Nanobody design against a Nocardioides hotdog fold thioesterase

The target is a hotdog fold thioesterase from Nocardioides, possibly just one domain of the protein. The site consists of a group of strands and nearby loops, and the binder is a 112-residue nanobody. All structures and outcomes here come from a prediction model and may differ from real binding.

Target sequence: MTSQSSAPVDNYAKHLGVSIVQHGGGHAESFVTVTSDHLNPHGTTHGAFLFSVSGIALAAAANNETHSGVISHVAIDYLRPVREGDELRAEAKVDVRLPKEDIYVVKVCRGDEVVARATGRGNRRERA

Starting nanobody: EVQLVESGGGLVQAGGSLRLSCVASGILSRKQIMAWYRQPPGNERDWVATIRGTRTYYADSVKGRFTVSRDNAKNTLYLQMNSLEPEDTATYYCWDAKNQIWGQGTLVTVSS

Co-folded model of the target and the binder:
């Protein structure tokens, strides 16, 4: 009988106010409402914060009770401005499974609008 | 400290319905992300549904049959399960994504 163990607490996500929902099967989501602490000096959402929201979803997608994934590459495109109060959902899904690594796609959405898109590469390891 | 307690599980015939409840000991904010998961016997815990405010998201396997909702006045999350199939047999858990806390689970058995 295989029992599911919870993923470890993501303290960085908690610090940023990001909530995580793991789906399993190389799929996860992160959710956040943008606050003033997430803004760049120009008053829009910091690109580094959008990268963090994407990376949190990506890490959650790459790690489960049987496998870990160490992310070795991420490329992100910022497609639309994001502002304080925007409610964001980042969805990470495995796109290509290879023998020792997986390729992920992440979409960050405001409602139905994609505001950022990323790809990520994770080196898959069996958990000890 | 928030604690979550699920209830409403039981034995039901295929094609039947059940409503699960998840009562939180703390106050749930309207925008707090809550989710339902299930763990079939001998298998990993699977995501079922997520609710954020009025927006809901469902796993493909339950879409159209299950409905997640919340009653903020009662600090309660619900899962209405219709058209149940034997494959829906599992222990169902609620998840508080903000606090990263699981409930204790409630068993649903769907017999053919």
């Amino acid at each position: 009988m295989t029992s599911q163990s919870s993923a470890p607490v993501d303290n960085y996500a908690k610090h940023l106010g990001v909530s995580i929902v793991q789906h399993g099967g190389g799929h996860a989501e992160s959710f956040v409402t943008v606050t003033s602490d997430h803004l760049n000096p120009h008053g829009t959402t910091h690109g580094a914060f959008l990268f963090s929201v994407s990376g949190i979803a990506l890490a959650a997608a790459a790690n489960n009770e049987t496998h870990s994934g160490v992310i070795s590459h991420v490329a992100i495109d910022y497609l639309r401005p994001v502002r304080e109060g925007d409610e964001l959902r980042a969805e990470a899904k495995v796109d290509v499974r290879l023998p020792k690594e997986d390729i992920y796609v992440v979409k960050v959405c405001r409602g139905d609008e994609v505001v950022a898109r990323a790809t990520g590469r994770g080196n898959r390891r069996e958990r000890a | 400290e928030v604690q979550l307690v699920e209830s409403g599980g039981g034995l039901v015939q295929a094609g039947g319905s059940l409503r699960l409840s998840c009562v939180a000991s703390g106050i749930l904010s309207r925008k707090q992300i809550m989710a339902w998961y299930r763990q079939p016997p001998g298998n990993e815990r699977d995501w079922v549904a997520t609710i954020r405010g009025t927006r809901t998201y469902y796993a493909d396997s339950v879409k159209g049959r299950f409905t997640v909702s919340r009653d903020n006045a009662k600090n309660t999350l619900y899962l209405q399960m219709n058209s149940l199939e034997p494959e829906d047999t599992a222990t169902y858990y609620c998840w508080d994504a903000k606090n990263q806390i699981w409930g204790q689970g409630t068993l649903v058995t769907v017999s053919s």

Residues are numbered sequentially along each chain, without an antibody numbering scheme. The site's strands include the target's Ser19 to His23, Glu29, Phe31, Thr33 and Glu87 to Arg89. At the start, the nanobody's Ile33, Thr50, Arg52 and Tyr57 gather around target Phe31, while its framework Tyr37 and Trp47 meet target Gln22 and His23. Each step is compared with the parent sequence, the best design up to that point.

The first step is A35G in CDR1, and in simulations this variant is predicted to bind less favorably than the parent sequence. The nanobody's Ala35 grazes target Val21, whereas glycine makes no steady contact. The pose shifts and nanobody Ile33 loses target Ser19. The methyl group may fill a small space or steady the nanobody's strand.

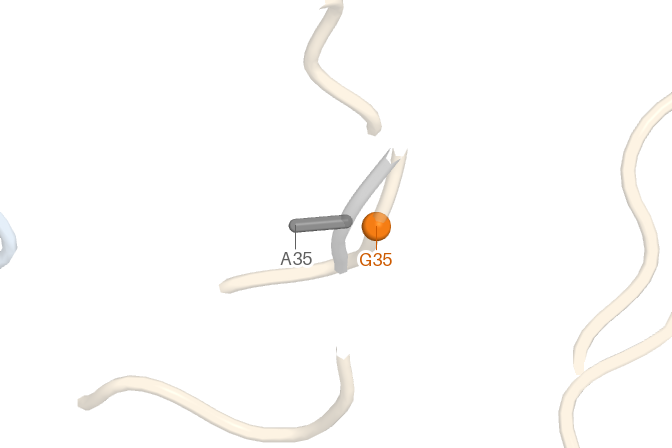
A35G with the old binder laid onto the new pose and no target residue close enough to draw; close-ups show old side chains in gray, new ones in orange and target residues in blue. Each close-up shows one of several predicted models, with close polar atoms joined by dashes; the description keeps to bonds found in a majority of the models.

From what the model says, A97L in CDR3 likely diminishes binding. Alanine lightly touches the target's Ser19, Ile20 and Val21, while leucine rests against Ser19 only. The pose moves and nanobody Ile33 again loses Ser19, suggesting that leucine is too bulky so close to this strand.

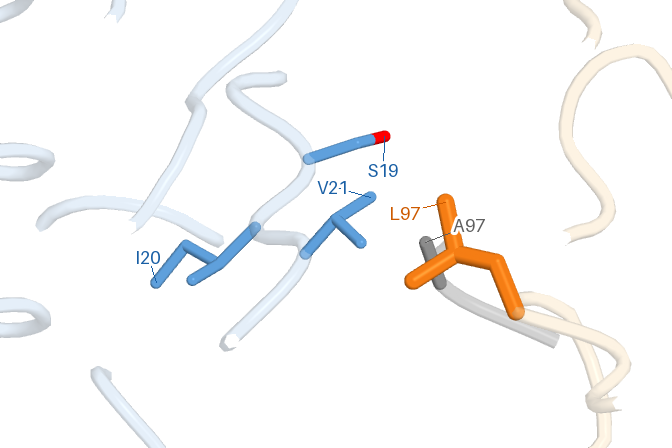
A97L beside target Ser19, Ile20 and Val21.

With I33Y in CDR1, the complex is predicted to be about as tight as the parent sequence's. Both side chains lie against target Ser19 and Phe31. As the pose shifts, the salt bridge to target Glu87 passes from nanobody Lys31 to Arg52, and Ala97 gains a backbone hydrogen bond with target Ile20, but Thr50 and Arg52 leave target Phe31. Gains and losses seem to cancel.

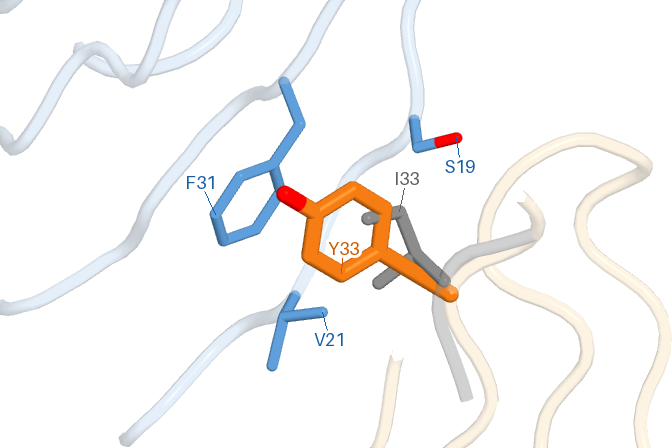
I33Y with target Ser19, Val21 and Phe31.

For N99S in CDR3, we'd expect stronger binding than the parent sequence's. Neither residue touches the target steadily, and the shifted pose loses the contact between nanobody Ile33 and target Ser19, so the contacts do not explain the gain. N99S is carried forward. In the new parent sequence, Lys31 and Gln100 have no steady target contact.

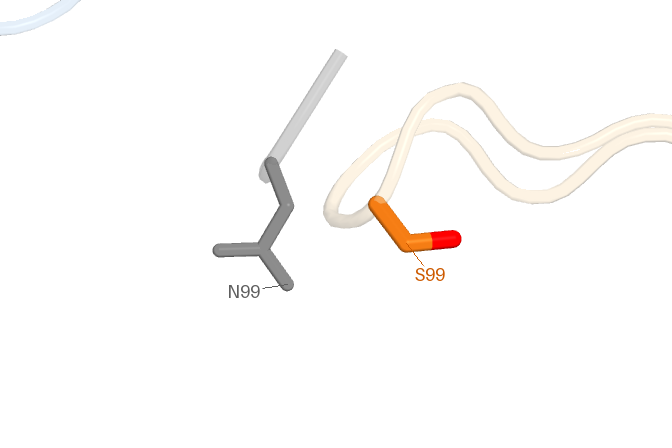
N99S, with no target residue near enough to draw.

In simulations, I33M/R52F is predicted to bind far less favorably than the parent sequence. Nanobody Met33 keeps target Phe31 and adds Ser19. In CDR2, Arg52 hydrogen bonds to target Thr33 and the backbone of Val32 and Leu88; phenylalanine still lies against Phe31 and Glu87 but cannot make those bonds. Nanobody Tyr37 and Thr50 also lose their bonds to target Gln22 and Glu29. These uncompensated losses may explain the drop, though neither change is tested alone.

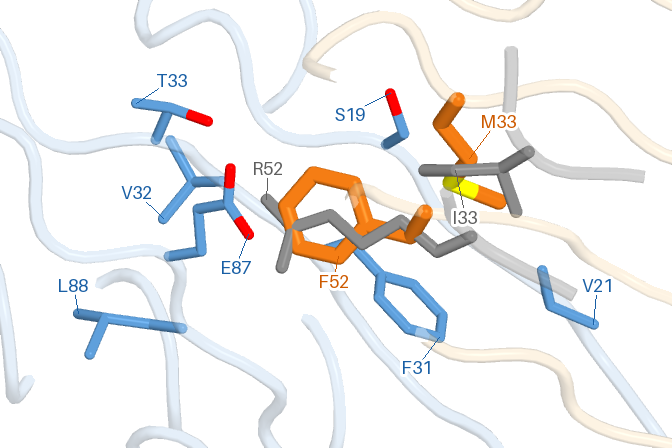
I33M/R52F among target Ser19, Val21, Phe31, Val32, Thr33, Glu87 and Leu88.

According to the model, Y57S/Q100R likely weakens binding. In CDR2, Tyr57 rests on the target's Phe31 and Arg89, and serine trades both for a hydrogen bond to Glu29. Nanobody Arg100 reaches target Val9 and the backbone of Ala7. The new contacts may be worth less than the lost ring.

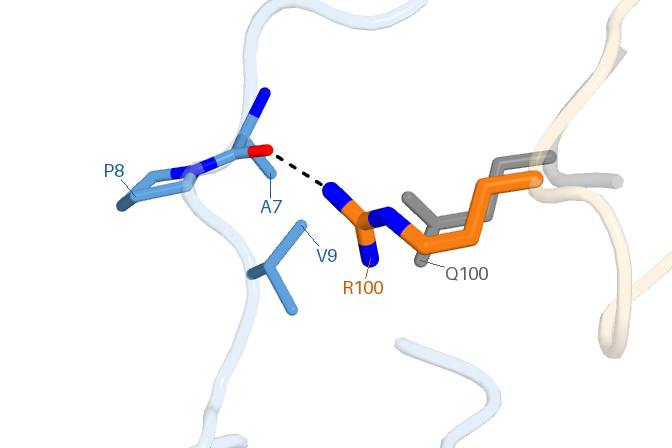
Q100R near target Ala7, Pro8 and Val9.

The complex with K31R/I33F/R55Y/Y57W is predicted to be much weaker than the parent sequence's. The model finds no reliable pose, so the new contacts are unknown. The changes alter two residues touching target Phe31 and remove nanobody Arg55, which forms a salt bridge with target Asp112, but none can be singled out.

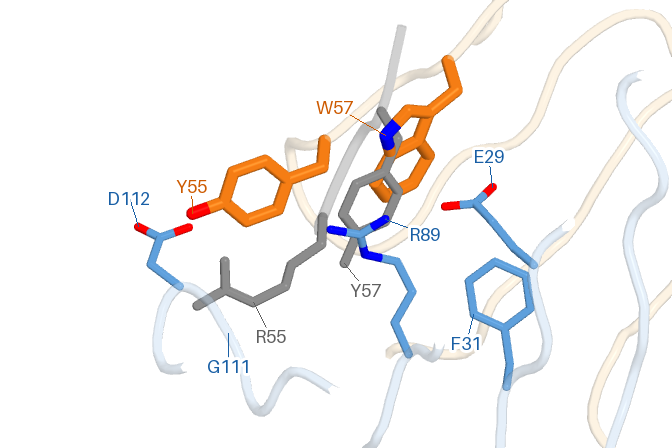
R55Y and Y57W with target Glu29, Phe31, Arg89, Gly111 and Asp112.

For Q100L, we'd expect binding on par with the parent sequence's. Glutamine has no steady partner here, and leucine only brushes the target's Gln4 and Val9, probably burying too little surface to matter.

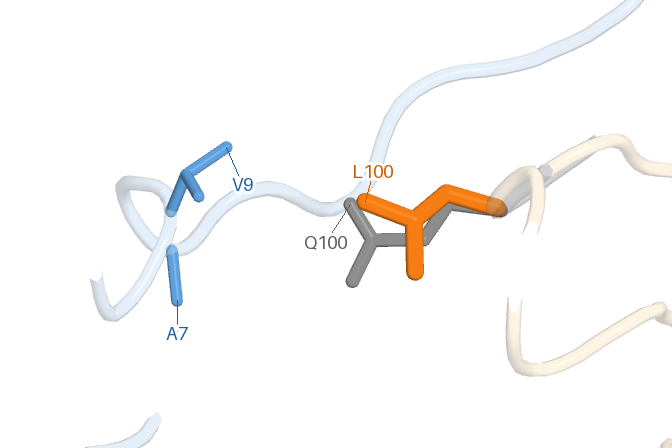
Q100L near target Ala7 and Val9.

In simulations, A35F is predicted to bind far less favorably than the parent sequence, and no dependable pose emerges. A ring probably cannot fit where alanine just reaches target Val21. Together with the glycine result, this suggests a space sized for a methyl group.

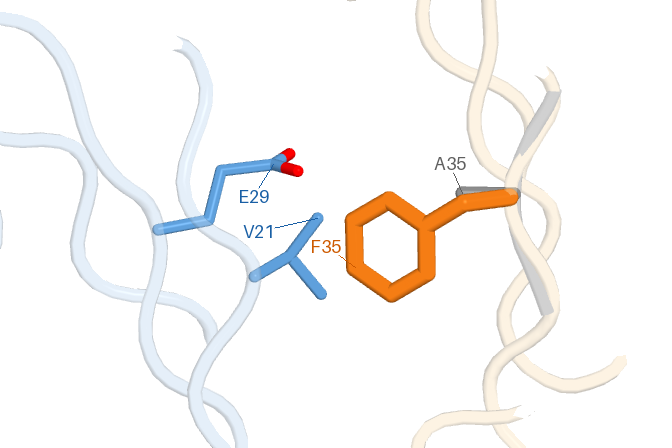
A35F laid onto the earlier design's pose, with target Val21 and Glu29.

From what the model says, Y57N likely diminishes binding sharply. Asparagine hydrogen bonds to target Glu29 and Glu91 but gives up tyrosine's packing on Phe31 and Arg89. With this change isolated, it appears that polar bonds cannot replace a ring covering those two target residues.

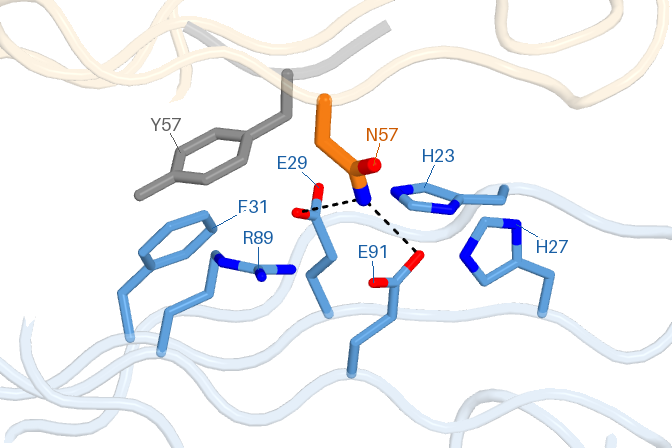
Y57N with target His23, His27, Glu29, Phe31, Arg89 and Glu91.

With T50N in CDR2, the predicted complex is less tight than the parent sequence's. Asparagine keeps threonine's hydrogen bond to target Glu29 but packs against Val21 instead of Phe31. Reduced coverage of Phe31 may be the cost in these surroundings.

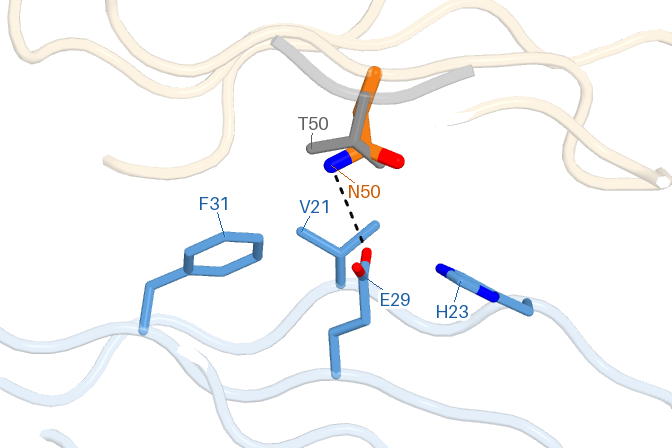
T50N among target Val21, His23, Glu29 and Phe31.

For K31R/R52L/W95V/I101P, we'd expect far weaker binding than the parent sequence's. The model cannot place this variant with confidence. It lacks the hydrogen bonds of nanobody Arg52 and the Trp95 ring that rests on target Val21, and proline could distort CDR3, but their separate effects are unknown.

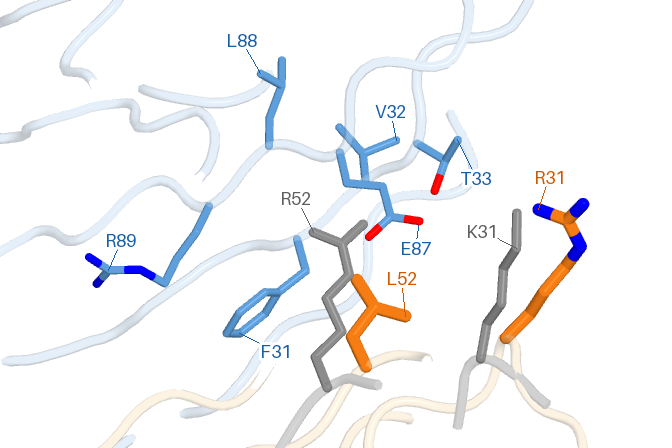
K31R and R52L with target Phe31, Val32, Thr33, Glu87, Leu88 and Arg89.

In simulations, K31T/Y57R is predicted to bind less favorably than the parent sequence. Nanobody position 31 makes no steady contact either way. Arg57 forms salt bridges with target Glu29 and Glu91, but leaves Phe31 and sits against the like-charged Arg89. Nanobody Thr50 also loses target Glu29 and Phe31, perhaps displaced by the long side chain.

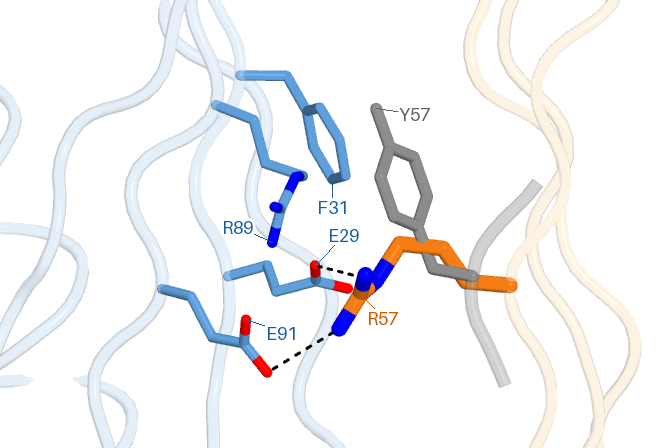
Y57R, made alongside K31T, with target Glu29, Phe31, Arg89 and Glu91.

The model indicates that Y57R/Q100I likely reduces binding. Nanobody Ile100 gains packing on target Ala7 and Val9, while Arg57 makes the same contacts as in the previous step and Thr50 suffers the same losses. The repetition points toward the arginine, although it is never tested alone.

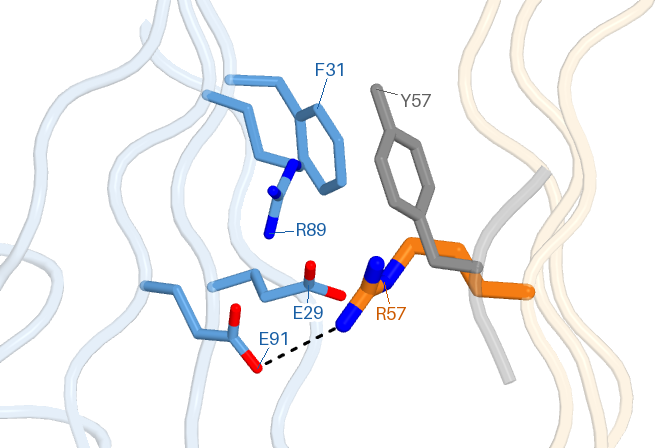
Y57R, made alongside Q100I, with target Glu29, Phe31, Arg89 and Glu91.

With Y57W, the complex is predicted to be about as tight as the parent sequence's. Tryptophan covers target Phe31 and Arg89 just as tyrosine does, which suggests that the flat aromatic face matters more than the hydroxyl.

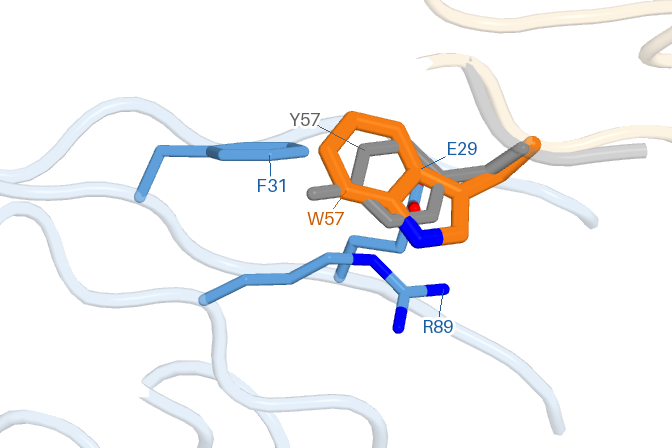
Y57W with target Glu29, Phe31 and Arg89.

For I33V/W95M, we'd expect stronger binding than the parent sequence's. Nanobody Val33 keeps target Phe31 and adds Ser19. In CDR3, Met95 gives up tryptophan's packing on target Val21 and only grazes Ile20. Nanobody Ala97 and Gln100 both gain hydrogen bonds to the backbone of target Ile20, so the smaller side chains may together let CDR3 settle against the strand. Both changes are carried forward.

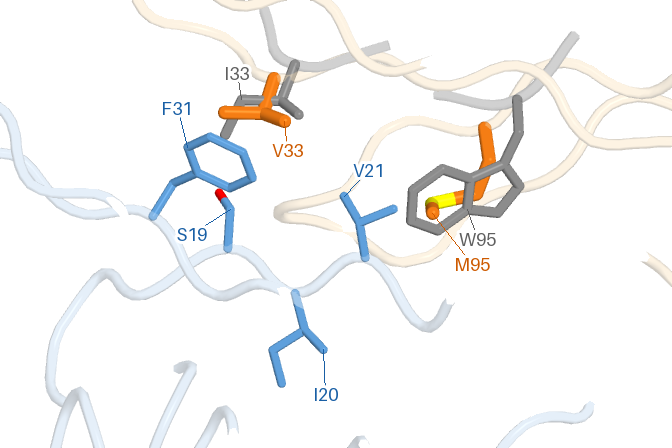
I33V/W95M with target Ser19, Ile20, Val21 and Phe31.

In simulations, T50N/R52W/G53N/Y57A is predicted to bind more favorably than the parent sequence. Nanobody Trp52 loses arginine's hydrogen bonds but spreads over target Phe31, Glu87, Leu88 and Arg89, while Ala57 only skims Glu29. Asn50 moves from target Phe31 to Val21, keeps its bond to Glu29 and adds one to His23. Asn53 bonds to target Glu87, where glycine had no steady contact. Trp52 plausibly takes over the role of Tyr57, which could explain why losing that ring and adding Asn50 are now tolerated. The gain belongs to the set, and all four changes are kept.

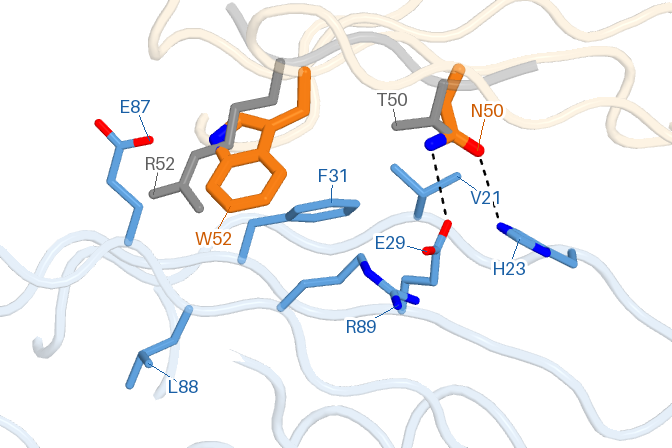
T50N and R52W among target Val21, His23, Glu29, Phe31, Glu87, Leu88 and Arg89.

The best design is therefore I33V/T50N/R52W/G53N/Y57A/W95M/N99S. It is predicted to bind far better than the starting nanobody, with a confidently modelled interface.

Final sequence: EVQLVESGGGLVQAGGSLRLSCVASGILSRKQVMAWYRQPPGNERDWVANIWNTRTAYADSVKGRFTVSRDNAKNTLYLQMNSLEPEDTATYYCMDAKSQIWGQGTLVTVSS

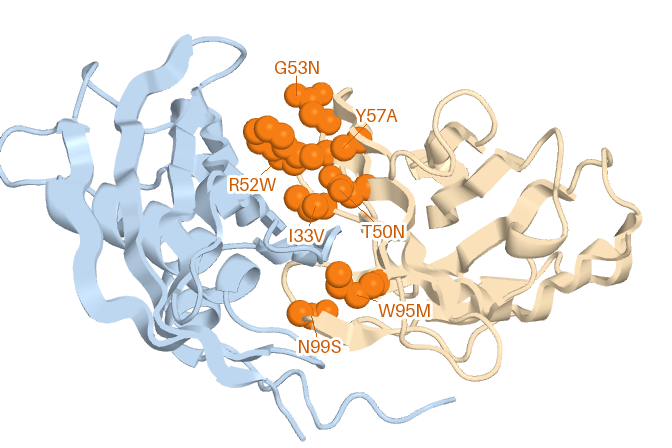
The whole final complex, with the target in pale blue, the binder in pale orange and side chains that differ from the start as orange spheres.

Overall, the predictions favor a large aromatic side chain across the target's Phe31 and Arg89, supplied by nanobody Tyr57 or Trp57, or by Trp52 in the remodelled CDR2. Around Trp52, they favor hydrogen bonds from Asn50 to target His23 and Glu29 and from Asn53 to target Glu87. Nanobody Arg55 keeps its salt bridge to target Asp112.

Along the target's Ser19 to His23 strand, the predictions favor alanine at nanobody positions 35 and 97 and the pairing of Val33 with Met95, with CDR3 bonding to the backbone of target Ile20. Framework Tyr37 and Trp47 hold target Gln22 and His23, and Ser99 is preferred without a clear contact explanation. The changes to avoid are glycine or a ring at nanobody position 35, leucine at 97, and trading the aromatic cover on target Phe31 for polar or charged contacts with the nearby glutamates.